Editing a nanobody against a 4Fe4S-binding SPASM domain protein, round by round

The target is the 4Fe4S-binding SPASM domain-containing protein from an Armatimonadota bacterium, and the sequence shown may be one domain of it.

Target sequence: MDSQCEPFKCCTLCGSRWSGLERFVLDTELKVEGYQANFVDPDYGLFLVTHDIDGCGTTLAVWANDFRHLYTGPVYAERHTGQEHCTGRCLERNLVEACDAPCDMAWVRHVLQWLRRHELPPHLAAAAS

The binder is a nanobody, numbered sequentially along the chain shown.

Starting design: EVQLVESGGGLVQPGGSLRLSCAASGGTSDYDVMGWFRQAPGKEREFVAAIDTRTGKTAYADSVKGRFTISADNSKNTAYLQMNSLKPEDTAVYYCAKQSYGHFDDWGQGTLVTVSS

A model of the two together, with the target as the first chain:
């Protein structure tokens, strides 16, 4: 039981908390280490993010769907794993690069780039300031 | 550690059916996705079907939708792939995989399915 937790994320190891998506994305002490694809439902894939500070170093898992509104591009209906333009990145959790295949998982990997860069997209950055 | 054993592969004529089984042993999580992938010679490993053992939700590659059905028996920690209306392009080694914490490090050795007249 940790009363320091907020609705978005709390580290149970060190007690750090992120009250909202903006704080989580912008926190430069969070390092994206992986992406756990969910081959049933991309919304329930997990971003694996290490809290890279002295006294922590644990890896947090957060739902891809919690970051869905960072994405404003096309969303595709078909799964392209093993097909044209797919390099198989979703089969390897430590591969975190974007995907340009017309695949129903591609939006997730584009969203992940915002977390890797610690930036908000324009449509959210203006609201946050 | 998880051990996965596939069975049920074989030679079948076009239009035929096969049922693959994947028995998992070891591991710790009931919240994992179990899936089937396939790889034909000279091609990349292709997604076939997956089931979320927590919710029962499923997903299929478009090339198999309507012909293949994935199911799971959680009491036996086993996934099944019923393959109907098989086509020559379904010929491949079929691999079972279990996603524990998002890791596809747990793969079976594969079972060969050959669809040939």
């Amino acid at each position: 039981m940790d009363s320091q937790c907020e609705p978005f994320k709390c580290c149970t190891l060190c007690g750090s908390r992120w009250s909202g998506l903006e704080r989580f994305v912008l926190d430069t002490e969070l390092k994206v280490e992986g992406y756990q694809a969910n081959f049933v439902d991309p919304d329930y894939g997990l971003f694996l993010v290490t809290h890279d500070i002295d006294g922590c170093g644990t890896t947090l898992a957060v739902w891809a769907n919690d970051f869905r509104h960072l994405y404003t591009g096309p969303v595709y209906a078909e799964r392209h794993t093993g097909q044209e333009h797919c390099t198989g990145r979703c089969l390897e959790r430590n591969l975190v690069e974007a995907c340009d295949a017309p695949c129903d998982m591609a939006w997730v990997r584009h969203v992940l780039q915002w977390l890797r860069r610690h930036e908000l997209p324009p449509h959210l950055a203006a609201a946050a300031s | 550690e998880v051990q996965l054993v596939e069975s049920g592969g074989g030679l079948v004529q076009p239009g035929g059916s096969l049922r693959l089984s994947c028995a998992a042993s070891g591991g710790t999580s009931d919240y994992d996705v179990m899936g089937w992938f396939r790889q034909a010679p000279g091609k990349e490993r292709e997604f076939v079907a997956a089931i979320d053992t927590r919710t029962g939700k499923t997903a299929y590659a478009d090339s198999v939708k309507g012909r293949f059905t994935i199911s799971a028996d959680n009491s036996k920690n086993t996934a099944y792939l019923q393959m109907n209306s098989l086509k020559p392009e379904d010929t491949a080694v079929y691999y079972c995989a279990k996603q524990s914490y998002g890791h596809f490090d747990d793969w079976g050795q594969g079972t060969l399915v050959t669809v040939s007249s």

The structures here are computed models, and whether an edit strengthens, weakens or preserves binding is likewise a computed judgement, not a measurement.

The first round edits CDR2 of the binder: K57R. With K57R in place, predicted binding to the target is about the same as for the incumbent, here the starting design, which therefore stays. Neither version settles into a pose the model trusts, so there are no contacts to reason from. One can only note that lysine and arginine are both long and positively charged, which would fit a level result.

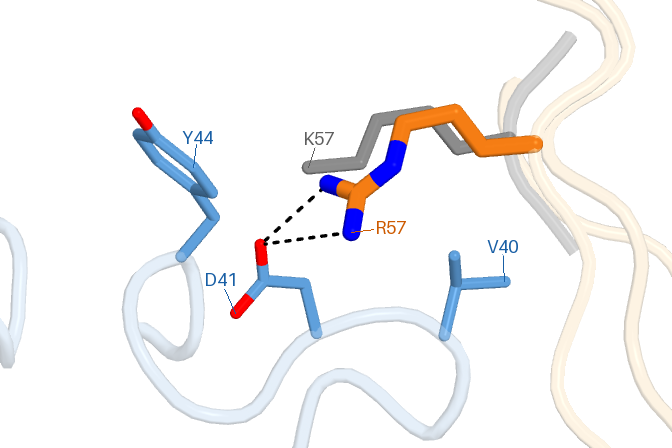
K57R in the binder, with the old side chain in gray, the new one in orange and target residues V40, D41 and Y44 in blue. Here and below, any dashes link polar atoms that lie close in one sampled model; the text follows the consensus of the predictions, so the two can differ.

The next edit is G102L, in CDR3. In the presence of G102L, predicted binding to the target appears enhanced, and the edit is carried forward. The modelled complex now has a pose worth reading, yet L102 itself makes no steady contact with the target. The contacts therefore don't say why a leucine helps here.

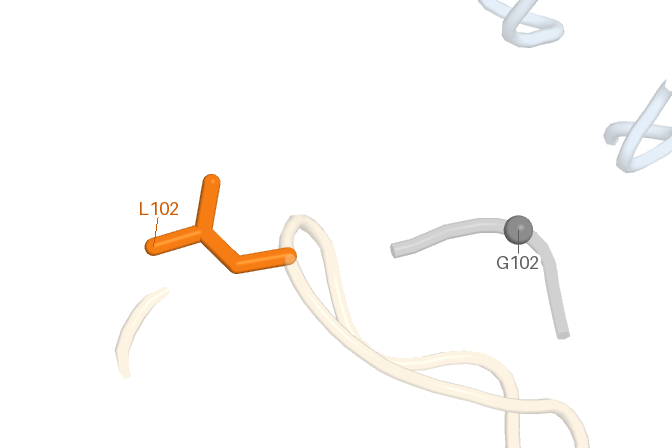
G102L, with the old binder laid onto the new pose; no target residue is close enough to be drawn.

Three edits arrive together in the following round: A50W in CDR2, with Q99I and D105N in CDR3. Our calculations indicate that A50W/Q99I/D105N strongly disfavors complex formation with the target, so the incumbent stays. In the incumbent, A50 rests against the target's F39, the Q99 side chain hydrogen-bonds to the backbone of A37, and D105 only grazes Q36 and R93. The variant has no reliable pose. Isoleucine's side chain cannot hydrogen-bond, which may be part of the trouble, but the round cannot separate the three edits.

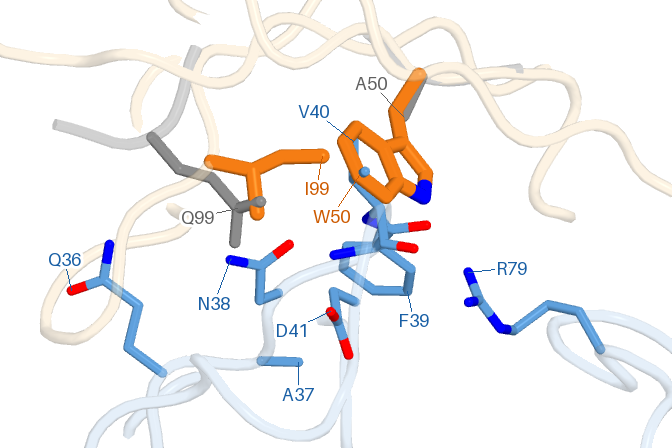
A50W and Q99I, with the variant laid onto the earlier design's pose, near target residues including A37, F39 and V40.

Now Y31F in CDR1, A59L in CDR2 and D105N again. The Y31F/A59L/D105N variant's predicted binding falls far short of the incumbent's, and none of the three is kept. Before the change, Y31 hydrogen-bonds to the target's N38 and the small A59 sits against V40. Afterwards the pose is lost. Phenylalanine lacks tyrosine's hydroxyl and so cannot replace that hydrogen bond, a plausible contribution. D105N has now appeared in two losing sets, but never alone, so its own effect is unknown.

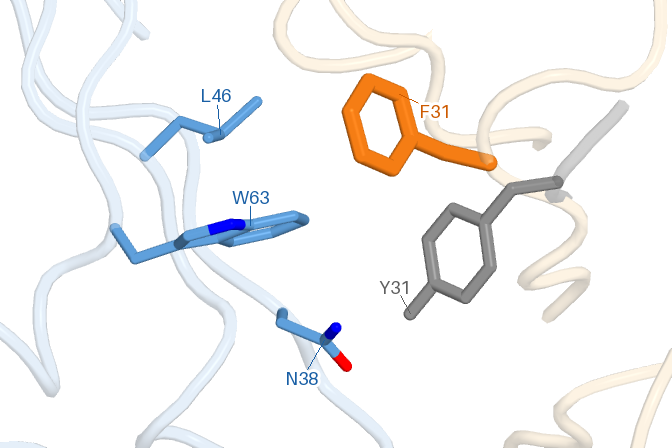
Y31F, with the variant laid onto the earlier design's pose, near target residues N38, L46 and W63.

CDR2 is edited at two places next: K57D/A59Y. It is this pair that is being evaluated, and the result is predicted to be a much looser binder of the target than the incumbent, which is retained. In the incumbent, K57 packs against V40 and forms a salt bridge with the target's D41, while A59 also lies on V40. The variant has no dependable pose. Aspartate at 57 would swap an attraction to D41 for a repulsion, a likely reason for at least some of the loss, though the larger tyrosine at 59 may share the blame.

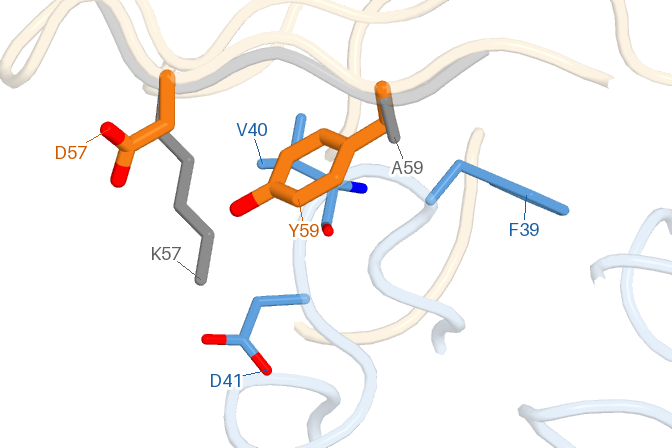
K57D and A59Y, with the variant laid onto the earlier design's pose, near target residues F39, V40 and D41.

A single CDR3 edit follows. F104M on the target: probable wash, by prediction, and the incumbent stays. F104 packs on the target's R93, whereas M104 only brushes it. At the same time Y101, elsewhere in the loop, comes to rest on L46. Perhaps one contact makes up for the other; either way, an aromatic ring does not seem essential at 104.

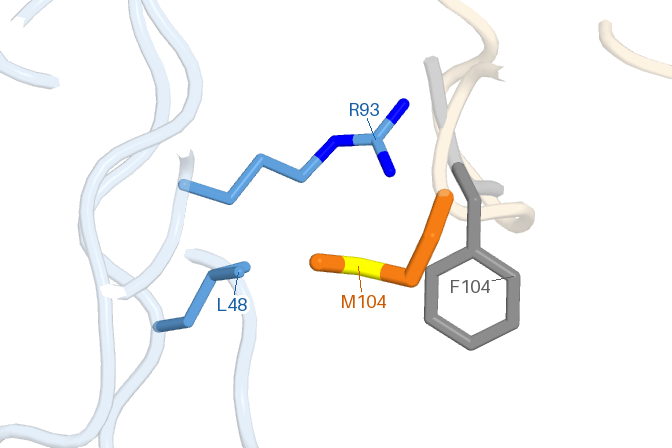
F104M, near target residues L48 and R93.

Position 104 changes again, this time with a CDR2 partner: D52P/F104L. With both in place, predicted binding to the target is much weaker than for the incumbent, and neither goes forward. D52 had been packing on V40 and F104 on R93; the variant has no confident arrangement to compare. Since methionine was tolerated at 104, D52P is perhaps the more suspect half, but leucine has not been tried there alone, and the contacts cannot decide it.

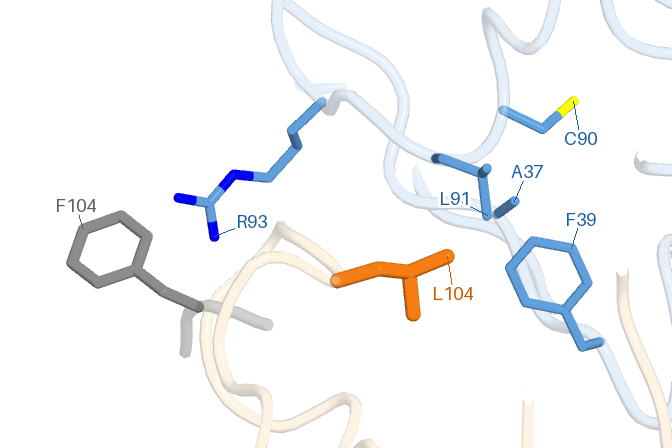
F104L, with the variant laid onto the earlier design's pose, near target residues including F39, L91 and R93.

Two further CDR3 edits are made together: H103R and D105T. In the presence of H103R/D105T, predicted binding to the target appears greatly enhanced, and both join the incumbent. Previously H103 and D105 merely grazed Q36 and R93. Now R103 hydrogen-bonds to Q36 through its backbone, not its arginine side chain, and T105 lightly touches F39. Nearby, the Q99 side chain gains a hydrogen bond to the backbone of F39 and packs on that residue, and Y101 settles on L46. The gain may come from a better-seated loop, but the two edits cannot be credited separately.

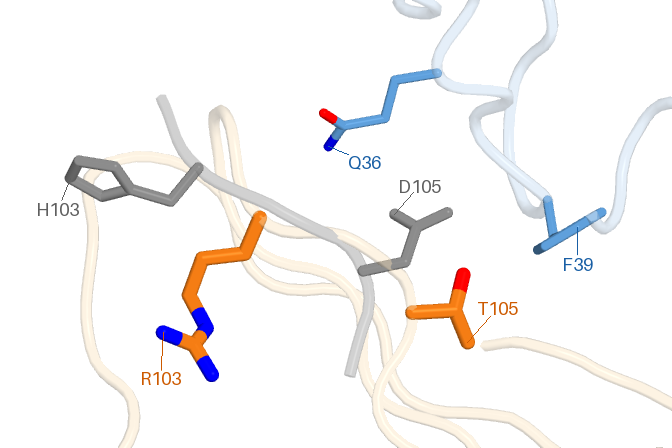
H103R and D105T, near target residues Q36 and F39.

The tyrosine in that loop is then tested by itself, as Y101K. Our calculations indicate that Y101K strongly disfavors complex formation with the target, so tyrosine stays. Y101 packs on L46 and W63, both on the target; K101 hardly reaches L46, and the whole pose shifts. A charged chain is probably a poor substitute for an aromatic ring against these largely hydrophobic neighbors.

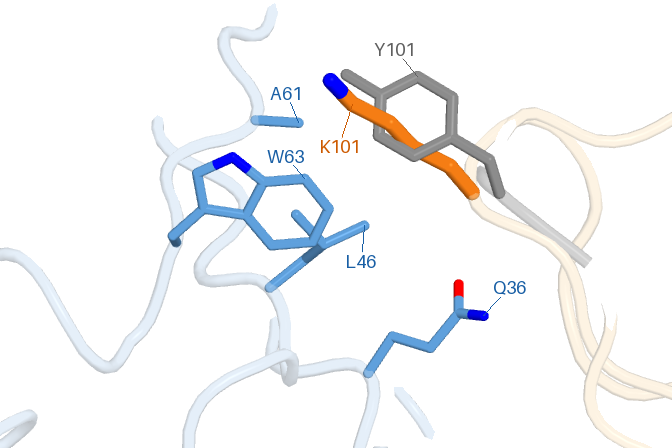
Y101K, near target residues Q36, L46, A61 and W63.

Three edits come next: K57W in CDR2, with Q99S and F104W in CDR3. The K57W/Q99S/F104W variant's predicted binding is far below the incumbent's, and all three are dropped. They replace the salt bridge from K57 to D41, the contacts of Q99 with A37 and F39, and the packing of F104 on R93. No trustworthy pose remains. Tryptophan carries no charge to pair with D41, which probably hurts, but the damage cannot be divided among the three.

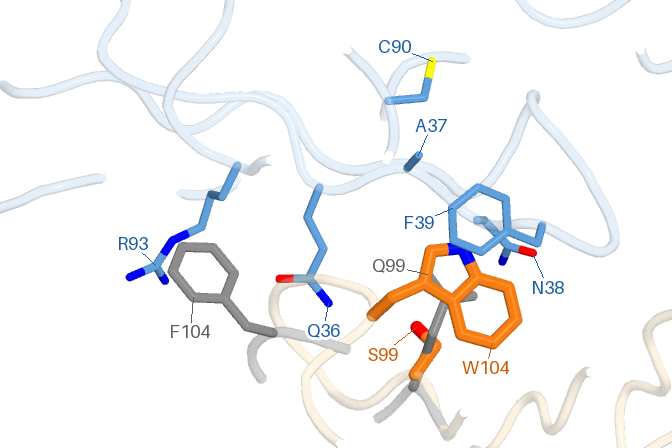
Q99S and F104W, with the variant laid onto the earlier design's pose, near target residues including A37, F39 and R93.

CDR2 is probed with one small change, D52N. It is D52N that is being evaluated, and the resulting binder is predicted to be looser on the target than the incumbent, which is kept. The step down is plain rather than drastic. Aspartate and asparagine are nearly the same size, and both pack on V40, so the listed contacts don't explain the loss.

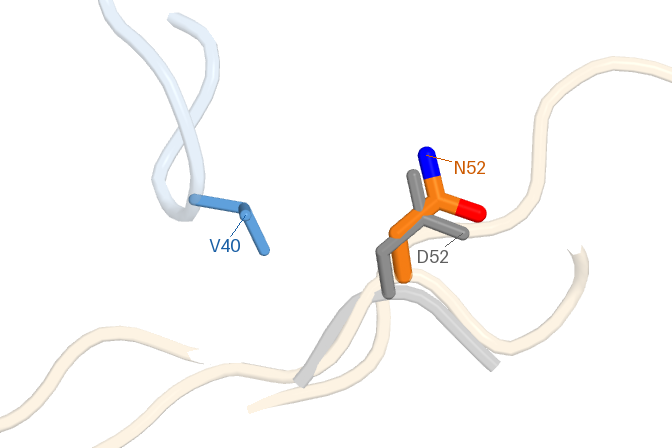
D52N, near target residue V40.

The next pair is K57R/F104P. On the target: probable wash, by prediction, and the incumbent remains. R57 keeps the salt bridge with D41 but gives up the packing on V40, while P104 still packs on R93. The Y31 side chain also gains a hydrogen bond to the backbone of the target's Y44. Keeping the positive charge at 57 probably matters more than which basic residue supplies it.

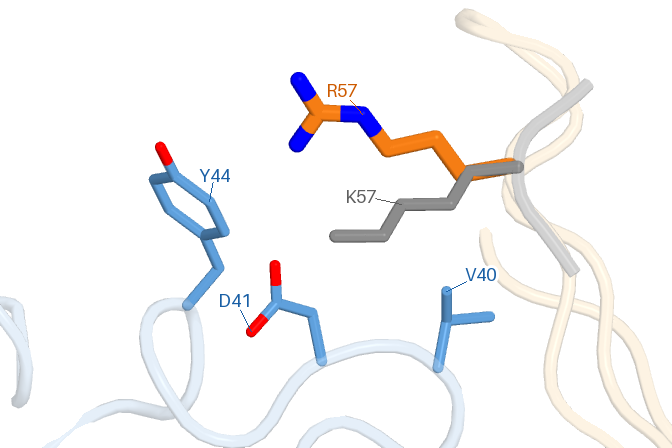
K57R, near target residues V40, D41 and Y44.

Back at the CDR3 tyrosine, the edit is Y101E. With Y101E in place, predicted binding to the target is much weaker than for the incumbent, and the edit is dropped. E101 still packs on L46 but loses W63. Like lysine, glutamate brings charge and no ring, so the likely lesson is that this spot wants the aromatic side chain, whichever sign the charge has.

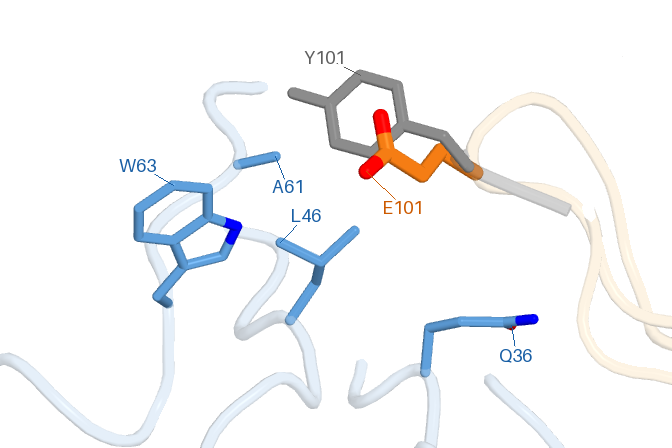
Y101E, near target residues Q36, L46, A61 and W63.

Three edits are then combined: V33I in CDR1, D52N in CDR2 and F104P in CDR3. In the presence of V33I/D52N/F104P, predicted binding to the target appears enhanced, and all three are carried forward. V33 touched V40 alone; the slightly larger I33 packs on both N38 and V40. N52 and P104 keep their predecessors' contacts with V40 and R93. L102 now packs on the target's A61, although R103 loses its backbone hydrogen bond to Q36. The added reach of isoleucine may help, but V33I has not been tested alone. D52N lost ground by itself, so its effect may depend on its company.

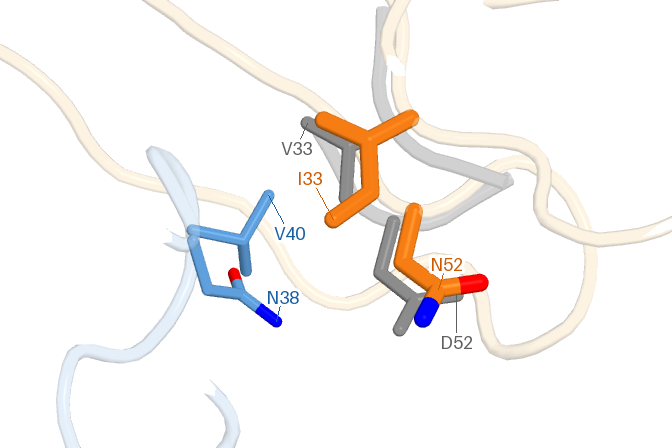
V33I and D52N, near target residues N38 and V40.

Another CDR2 edit is I51L. Our calculations indicate that I51L is neutral toward complex formation with the target, and the incumbent stays. Both side chains only skim V40. They are also equal in size and equally nonpolar, so a level result is unsurprising.

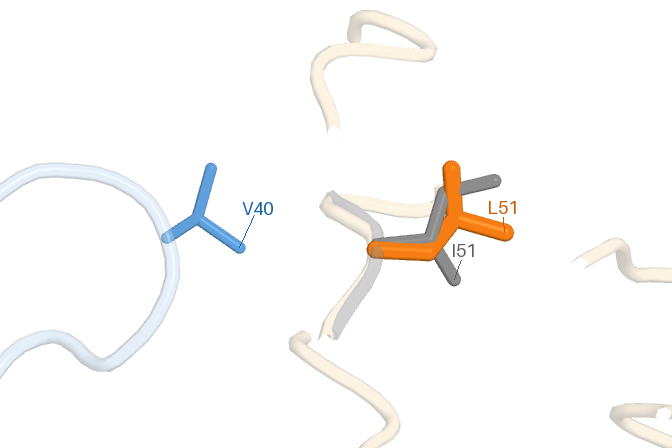
I51L, near target residue V40.

The best design overall is therefore the incumbent carrying G102L, H103R, D105T, V33I, D52N and F104P. It is predicted to bind far better than the starting design, in a confidently modelled pose.

Best design: EVQLVESGGGLVQPGGSLRLSCAASGGTSDYDIMGWFRQAPGKEREFVAAINTRTGKTAYADSVKGRFTISADNSKNTAYLQMNSLKPEDTAVYYCAKQSYLRPTDWGQGTLVTVSS

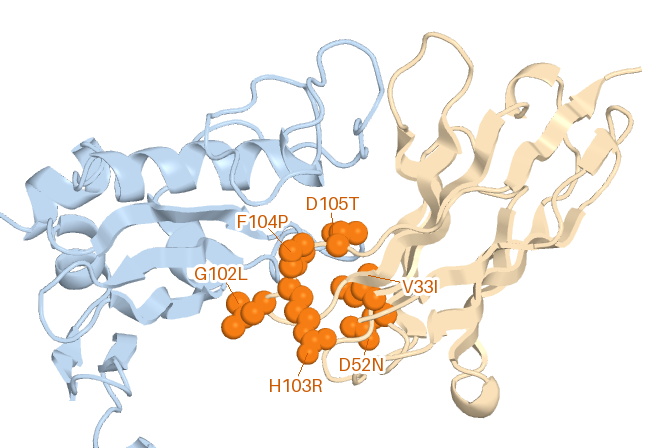
The whole final complex, with the target in pale blue, the binder in pale orange and the side chains that differ from the start as orange spheres.

What does this target want from a binder? The predictions speak most clearly about Y101. It should stay aromatic to pack near L46, because lysine and glutamate, each tried alone, both cost a great deal. At 57 they favor a positive charge facing D41: arginine holds level with lysine, while aspartate and tryptophan appear only in losing combinations.

Around F39 and V40, the modelled surface is lined by I33, A50, N52 and A59. Compact, mostly nonpolar side chains suit it, and larger replacements at 50 and 59 are best avoided, though they failed only in company. Position 52 remains unsettled, since asparagine lost alone and won in a group. Keeping Y31, which hydrogen-bonds to N38, and Q99, which reaches the backbone of A37 and F39, also looks prudent; their replacements were never tested singly.

Elsewhere in CDR3, leucine at 102 is favored on its own evidence, and arginine at 103 with threonine at 105 is favored as a pair. Position 104 is more forgiving, accepting methionine or proline beside R93. The framework contributes too: F37 and W107 pack on L91, and F47 on R79 and T81. One untested concern is D62, which sits close to E78 of the same charge.